The surface this nanobody covered on NapD, a chaperone from Alphaproteobacteria, centred on a stretch of beta strand bearing a glutamate and a histidine. It spread over neighbouring strands and helices to a proline in the loop near the C-terminus.

Target sequence: MLNICGCLVHTMPEMTDSVIAAINEIEGGEVHAQEDGRIVVTVEDTETQRASEQIMDMHQIPGVLTVTLTYHHFEEMGASAPNLDQPTH

Starting nanobody: QVQLVESGGGMVQPGGSLRLSCAASGFKFSHNGMSWVRRAPGKGPEWVSYISSSGKRTLYADSVKGRFTISRDNAKNTLYLQMNSLKPEDTALYYCARNSLDPGTYDYWGQGTQVTVSS

A model of the two together, with the target as the first chain:
């Protein structure tokens, strides 16, 4: 079985909501986070569609400028201490 | 502005249960993955659990698997952590955290809610 792939979807910022809605229709795709037209997406193989095919489909979504594969092991979320230097309230 | 407010902490005996809640505002909650992070006395922060934006993917630290369940209600902008079979080592300040673009990093978190497990 393939591991979960991460990718960065760049979109026109005003198209973010519609692009996320389209990504949510992709069976193995899941939005992790978004900011200013940058959407980090995880993709996994499904019984009907390989992750690579799903990534190619993301290129076809109106408003998407680029789709770049990124190396992020989501299994490693607990491997390093959380960064708490960011501001809170 | 982004706000995350944790609640539901308290004192409980070993083996007990608690349910934490996190009220989110100031952003589109359904567009972000969320995590619970805890800080035990005398220790650094420890990631506890993650849930994806739609809720279909969940991840847990080994120390809590089978005992804790993360969930979210995107209609109510609320993140939850159901904690069962609590142990003294679960004693910590629990934070609701919004994941940033890099997995395992956070751009906002609340003030935390205290969970104390002792006999």
């Amino acid at each position: 079985m393939l591991n979960i792939c991460g990718c960065l979807v760049h979109t026109m910022p005003e198209m973010t909501d519609s692009v996320i809605a389209a990504i949510n229709e992709i069976e193995g795709g899941e939005v992790h986070a978004q900011e200013d037209g940058r959407i980090v997406v995880t993709v996994e193989d499904t019984e009907t569609q390989r992750a690579s095919e799903q990534i190619m489909d993301m290129h076809q979504i109106p408003g998407v400028l680029t789709v770049t594969l990124t190396y992020h092991h989501f299994e490693e979320m607990g491997a390093s201490a959380p960064n708490l230097d960011q501001p809170t309230h | 502005q982004v706000q995350l407010v944790e609640s539901g902490g308290g004192m409980v005996q070993p083996g007990g249960s608690l349910r934490l809640s996190c009220a989110a505002s100031g952003f589109k909650f359904s567009h972000n993955g969320m995590s619970w992070v805890r800080r035990a006395p005398g220790k650094g922060p420890e990631w506890v659990s993650y849930i994806s934006s739609s809720g279909k993917r969940t991840l847990y630290a080994d120390s809590v698997k089978g005992r804790f369940t993360i969930s979210r209600d995107n209609a109510k902008n609320t993140l939850y952590l159901q904690m069962n079979s609590l142990k003294p080592e679960d004693t910590a300040l629990y934070y609701c955290a919004r994941n940033s673009l890099d997995p395992g990093t956070y751009d906002y978190w609340g003030q935390g809610t205290q969970v104390t497990v002792s006999s």

All structures and outcomes here were computed with a structural model, so they are plausible predictions that have not been checked by experiment. Numbering runs sequentially along each chain and follows no antibody scheme.

At the start, the binder's CDR2 gathered around target E30, and all three CDRs met target H32. CDR3 also reached a patch around target V40 and joined the framework in covering target P82.

The binder carrying N32Y/G33A was predicted to outperform the starting design. In CDR1, N32 had only grazed the target, whereas Y32 packed against target A33 and hydrogen-bonded to the backbone of target Q34. Binder A33 kept glycine's backbone hydrogen bond with target H32 and added packing against it. Both larger side chains plausibly filled spare room along the strand, though neither can be credited alone. This design became the running best.

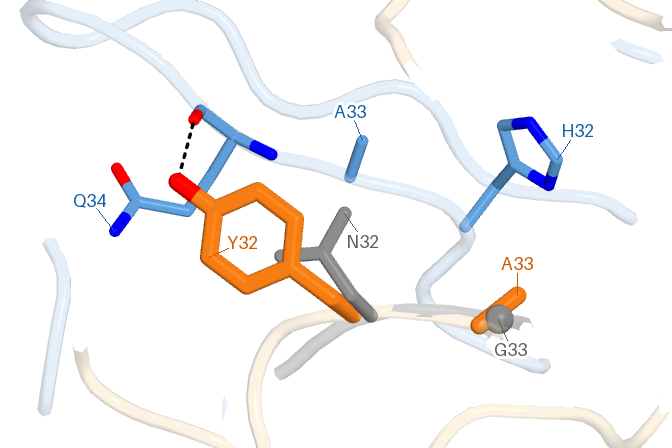
N32Y/G33A beside target H32, A33 and Q34, with old side chains in gray, new ones in orange and target residues in blue. Here and below, any dashes link polar atoms that lie close in one sampled model; the text goes by what most predictions agree on, which may be fewer bonds.

With S100E/Y106F, the running best remained by far the better predicted binder. In CDR3, S100 had made a backbone hydrogen bond to target H32, and Y106 had rested on target P82. The variant could not be placed reliably, so the cost of the added charge could not be separated from that of the missing tyrosine hydroxyl.

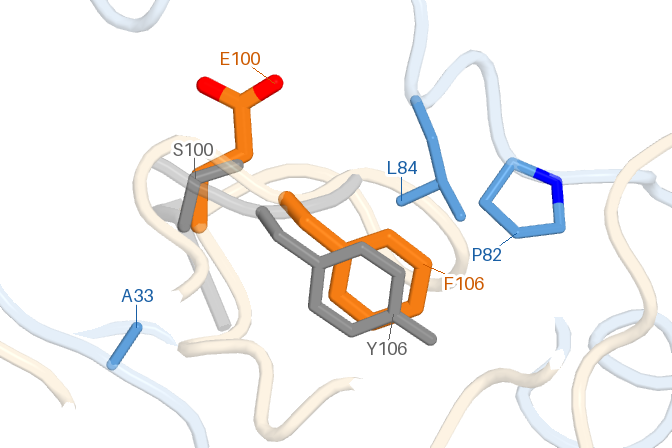
S100E/Y106F with target A33, P82 and L84.

Against the target, S52G/S53I made for a worse predicted binder. In CDR2, G52 gave up serine's hydrogen bond to target E30, while I53 made backbone hydrogen bonds to target E30 and V31 and packed against V31 and H32. CDR1 gained contacts with target Q34 and E35 but lost others with D17, I20 and A33. That rearrangement may have been a poor trade, and either substitution could have caused it.

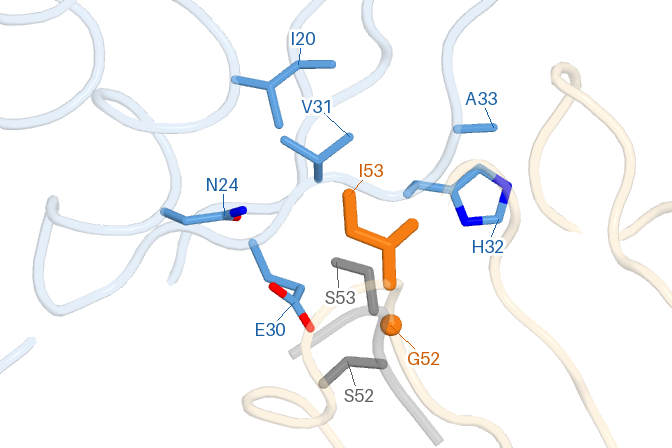
S52G/S53I with target residues including E30, V31 and H32.

The design carrying Y106R fell far short of the running best in predicted binding. It replaced the CDR3 ring lying on target P82 with a flexible, charged chain, and no dependable pose emerged. Aromatic faces pack well against proline, so arginine may have been a poor substitute.

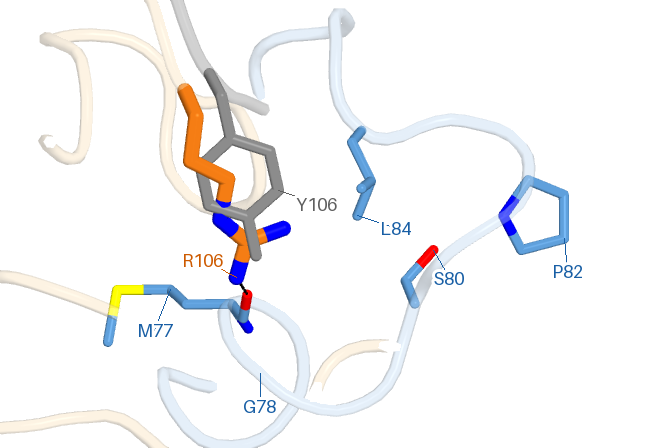
Y106R with target M77, G78, S80, P82 and L84.

A33I/P103L left the running best as the better binder in the prediction. In CDR1, I33 touched target H32 and A33 but lost the backbone pairing with H32. In CDR3, L103 met target V40, Y71 and M77, where proline had met F74. The pose shifted, and the salt bridge from binder K28 to target D17 disappeared. The extra bulk may have pushed the binder off its seat.

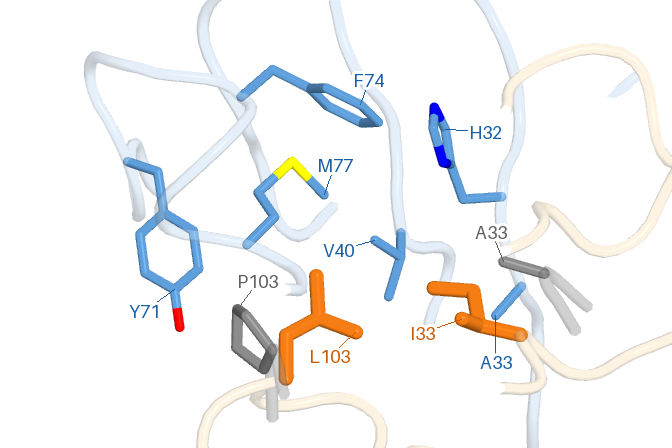
A33I/P103L with target H32, A33, V40, Y71, F74 and M77.

L101S/Y106I made for a much worse modelled binder. CDR3's L101 had lain across target A33, Q34, E35, R38 and V40, a patch that serine is probably too small to cover. The ring over target P82 went at the same time, and without a trustworthy pose the blame could not be divided.

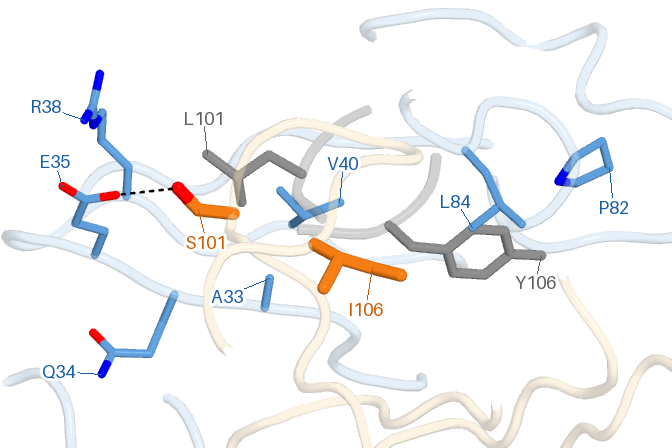
L101S/Y106I with target residues including Q34, R38, V40 and P82.

The binder with Y106L was predicted to underperform the running best by a wide margin, and it had no reliable placement. Leucine is hydrophobic and uncharged, which suggested that greasiness alone could not replace what tyrosine did against target P82.

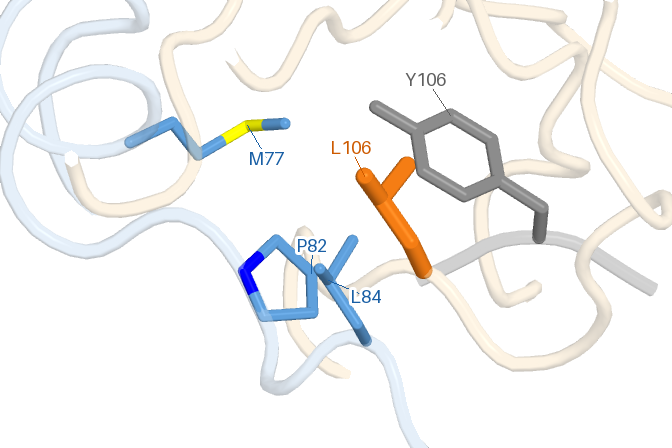
Y106L with target M77, P82 and L84.

After Y32N/Y50T, the running best was still expected to bind better. Back as asparagine, binder residue 32 touched target A33 but lost its hydrogen bond to the Q34 backbone. In CDR2, Y50 had hydrogen-bonded to target H32 and packed against H32 and M77, whereas T50 made no lasting contact. Both shorter side chains apparently lacked the reach of tyrosine.

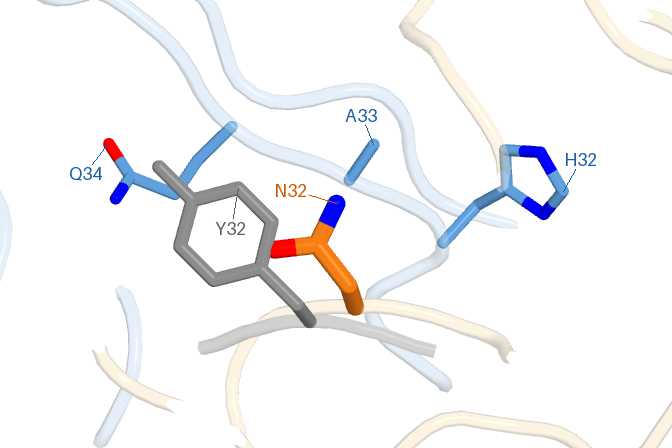
Y32N with target H32, A33 and Q34.

K28R/G104S gave a weaker predicted binder. In CDR1, R28 preserved the salt bridge to target D17. In CDR3, S104 just brushed target M77 and S80, where glycine had made no persistent contact. A few interactions were even gained elsewhere, so the contacts did not explain the decline.

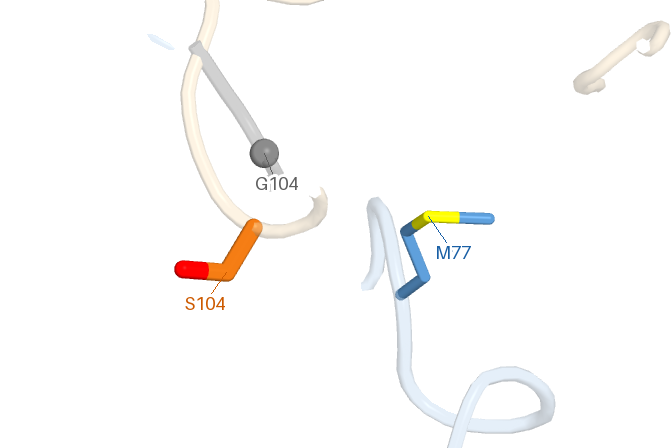
G104S with target M77.

The design carrying R57V trailed the running best badly in computed binding. R57 in CDR2 had packed against target I4 and formed a salt bridge with target E44. Valine offers neither that length nor that charge, which may be why no convincing complex was found.

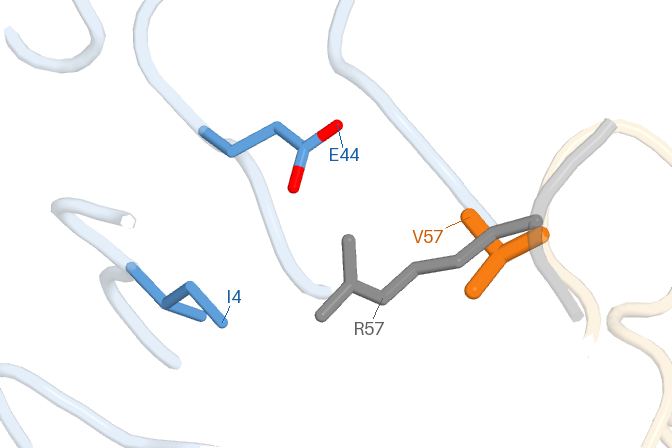
R57V with target I4 and E44.

With S54I, the running best was overtaken in predicted binding. This CDR2 position lost serine's side-chain hydrogen bond to target E30 but kept the backbone one, and isoleucine packed against target N24 and E30. Binder S53 and G55 gained backbone hydrogen bonds to E30, while binder K56 lost its salt bridge there and gained a bond to the target I26 backbone. The loop seemed to cradle the glutamate more closely, and S54I was carried forward.

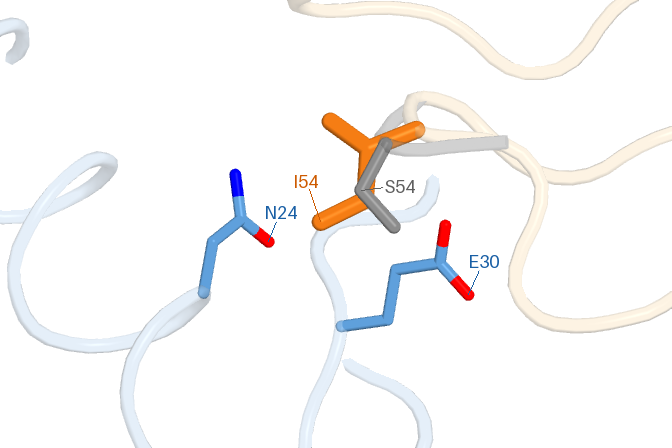
S54I with target N24 and E30.

I54Y/K56L made for a far poorer predicted binder, with no credible pose. Binder K56 had hydrogen-bonded to the backbone of target N24, I26, E27 and G29. Lysine's ammonium group suits such a cluster of carbonyls, and leucine's side chain cannot donate to them. Tyrosine may also have been too large for the space I54 occupied beside target N24.

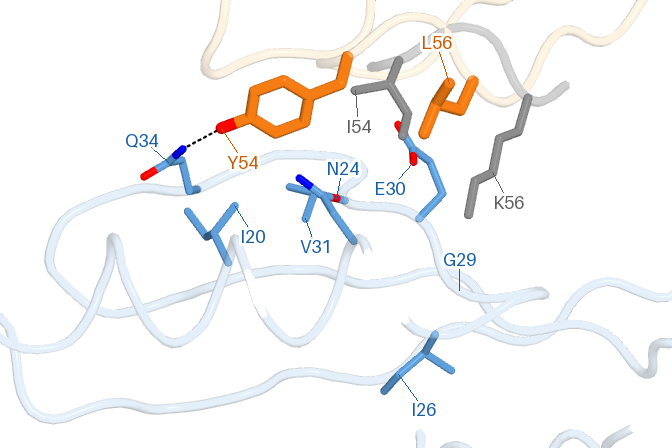
I54Y/K56L with target residues including N24, I26, G29 and E30.

The binder bearing L59Y/P103M was modelled as much weaker than the running best and could not be positioned with confidence. L59 in CDR2 had no consistent target contact at this stage, while P103 lay against target F74 and M77. Losing proline's rigidity may have unsettled CDR3, although the new tyrosine could also have interfered.

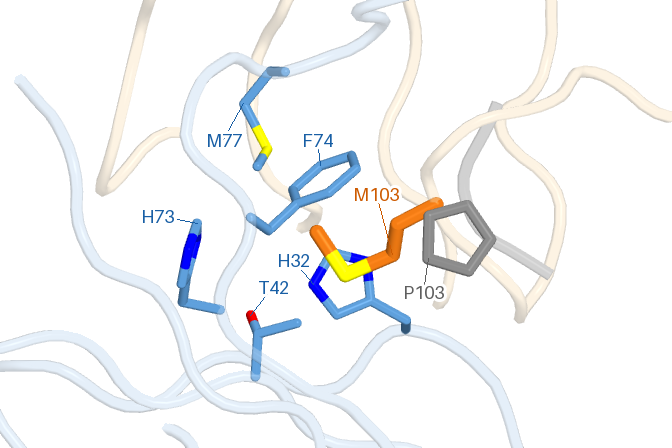
P103M with target H32, T42, H73, F74 and M77.

I54S/P103L left the running best far ahead in predicted binding. It removed the isoleucine against target N24 and E30 and the proline against target F74 and M77, and no reliable pose remained. An earlier running best had held its pose with S54 and differed from this design only at position 103, which pointed to P103L as a liability.

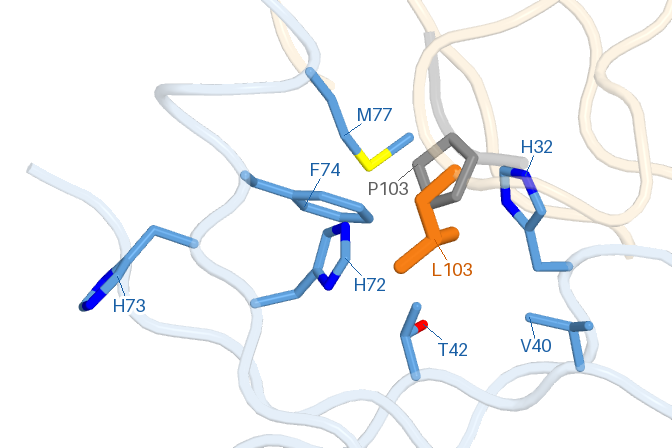
P103L with target residues including H32, V40, F74 and M77.

Y106P made for a worse binder in the model. Proline still packed against target P82, and binder H31 gained a hydrogen bond to target Q34, so the contacts gave no clear reason for the drop. Proline's compact ring may have replaced part of tyrosine's surface, since the penalty was milder than those of leucine and arginine in the earlier background.

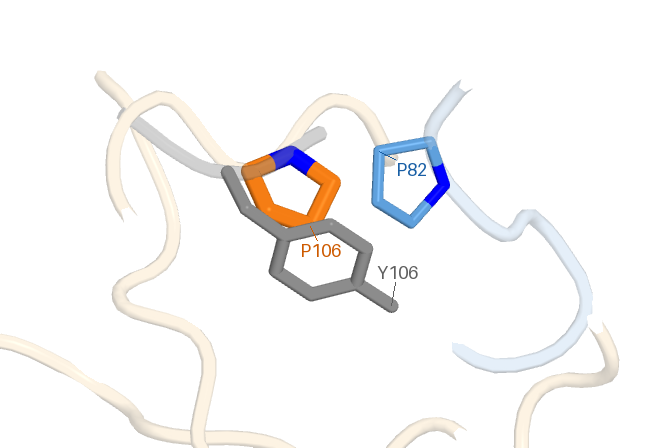
Y106P with target P82.

The design with L101D was predicted to bind far less well than the running best, and its placement was uncertain. Leucine had covered target A33, Q34, E35, R38 and V40. Burying a carboxylate there, close to target E35, would probably be costly even with R38 nearby.

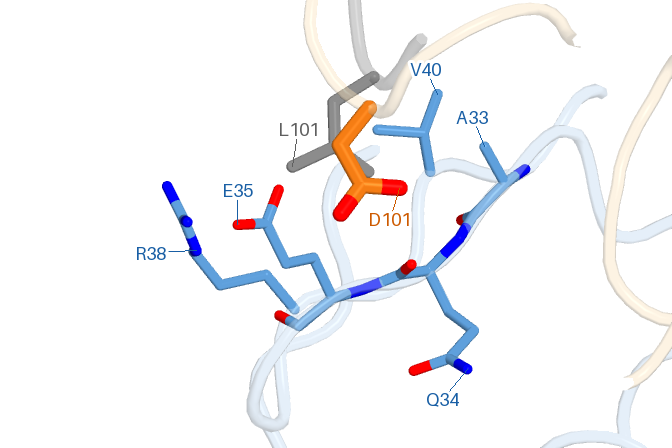
L101D laid onto the earlier design's pose, with target A33, Q34, E35, R38 and V40.

With N99S/L101I, the running best was surpassed as a predicted binder. In CDR3, S99 touched target H32 as asparagine had, and I101 covered the same patch as leucine. Binder H31 gained a hydrogen bond to target Q34, while binder S100 lost its backbone bond to target H32. A subtly better fit is possible, but these contacts did not establish one. Both substitutions were kept.

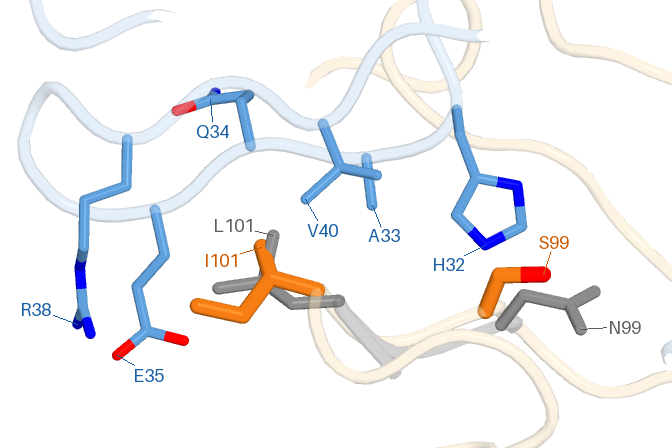
N99S/L101I with target H32, A33, Q34, E35, R38 and V40.

S52G made for a better predicted binder. Glycine lost serine's hydrogen bond and packing with target E30, but its neighbours gained. Binder S53 paired backbone to backbone with target V31 and packed against it, and binder R57 bonded to the target G28 backbone. Removing the side chain plausibly let CDR2 settle onto the strand, so the earlier S52G/S53I loss probably reflected the isoleucine or the different background. S52G was retained.

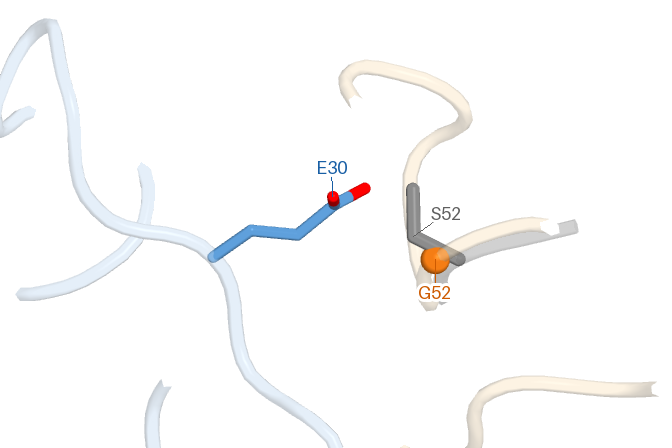
S52G with target E30.

The binder carrying I101D underperformed the running best in computed binding. Aspartate formed a salt bridge with target R38 but gave up isoleucine's packing across the patch from A33 to V40. Among other changes, binder R57 lost a salt bridge to target E30. Unlike L101D, this design kept a pose, yet the new ion pair apparently did not repay the lost packing.

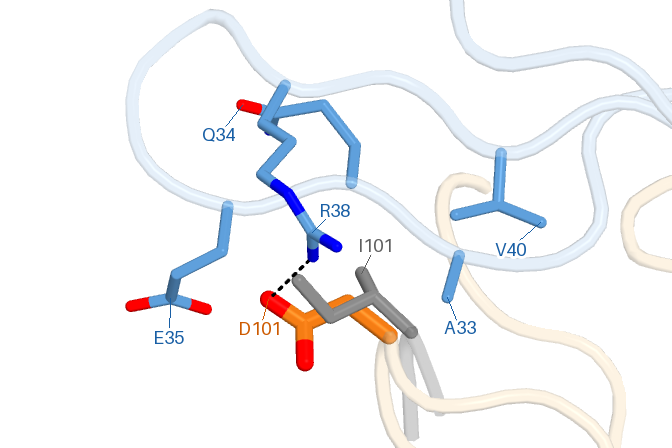
I101D with target A33, Q34, E35, R38 and V40.

The best design overall carried N32Y/G33A/S52G/S54I/N99S/L101I. It was predicted to bind far better than the starting nanobody, and its interface was modelled with confidence.

Final sequence: QVQLVESGGGMVQPGGSLRLSCAASGFKFSHYAMSWVRRAPGKGPEWVSYIGSIGKRTLYADSVKGRFTISRDNAKNTLYLQMNSLKPEDTALYYCARSSIDPGTYDYWGQGTQVTVSS

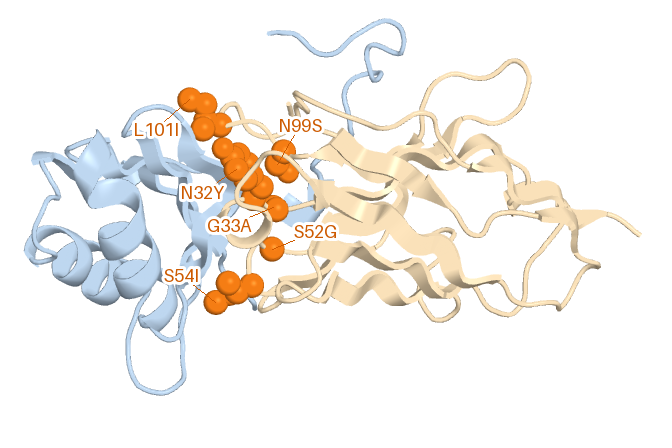
The whole final complex, with the target in pale blue, the binder in pale orange and side chains that differ from the start as orange spheres.

Taken together, the predictions favoured a binder that lay close along target E30 to Q34. In CDR1, that meant Y32 and A33, introduced as a pair, with the backbone bond from binder A33 to target H32 intact. In CDR2, it meant glycine at 52, serine at 53 and isoleucine at 54, so that the loop's backbone could wrap target E30. Around these, the preferred designs kept binder Y50 against target H32, a lysine at 56 for the target's backbone carbonyls, and a long, positive arginine at 57 for target E30 and E44.

In CDR3, the predictions favoured a branched hydrophobic side chain at 101, best as isoleucine alongside S99, with proline at 103 and tyrosine at 106 over target P82. They argued against aspartate at 101, valine at 57, leucine at 103, and arginine, leucine or proline at 106. Extra bulk at binder positions 33 and 53, tyrosine at 54 and leucine at 56 also appeared in weaker predicted binders, though each was tried only alongside another substitution.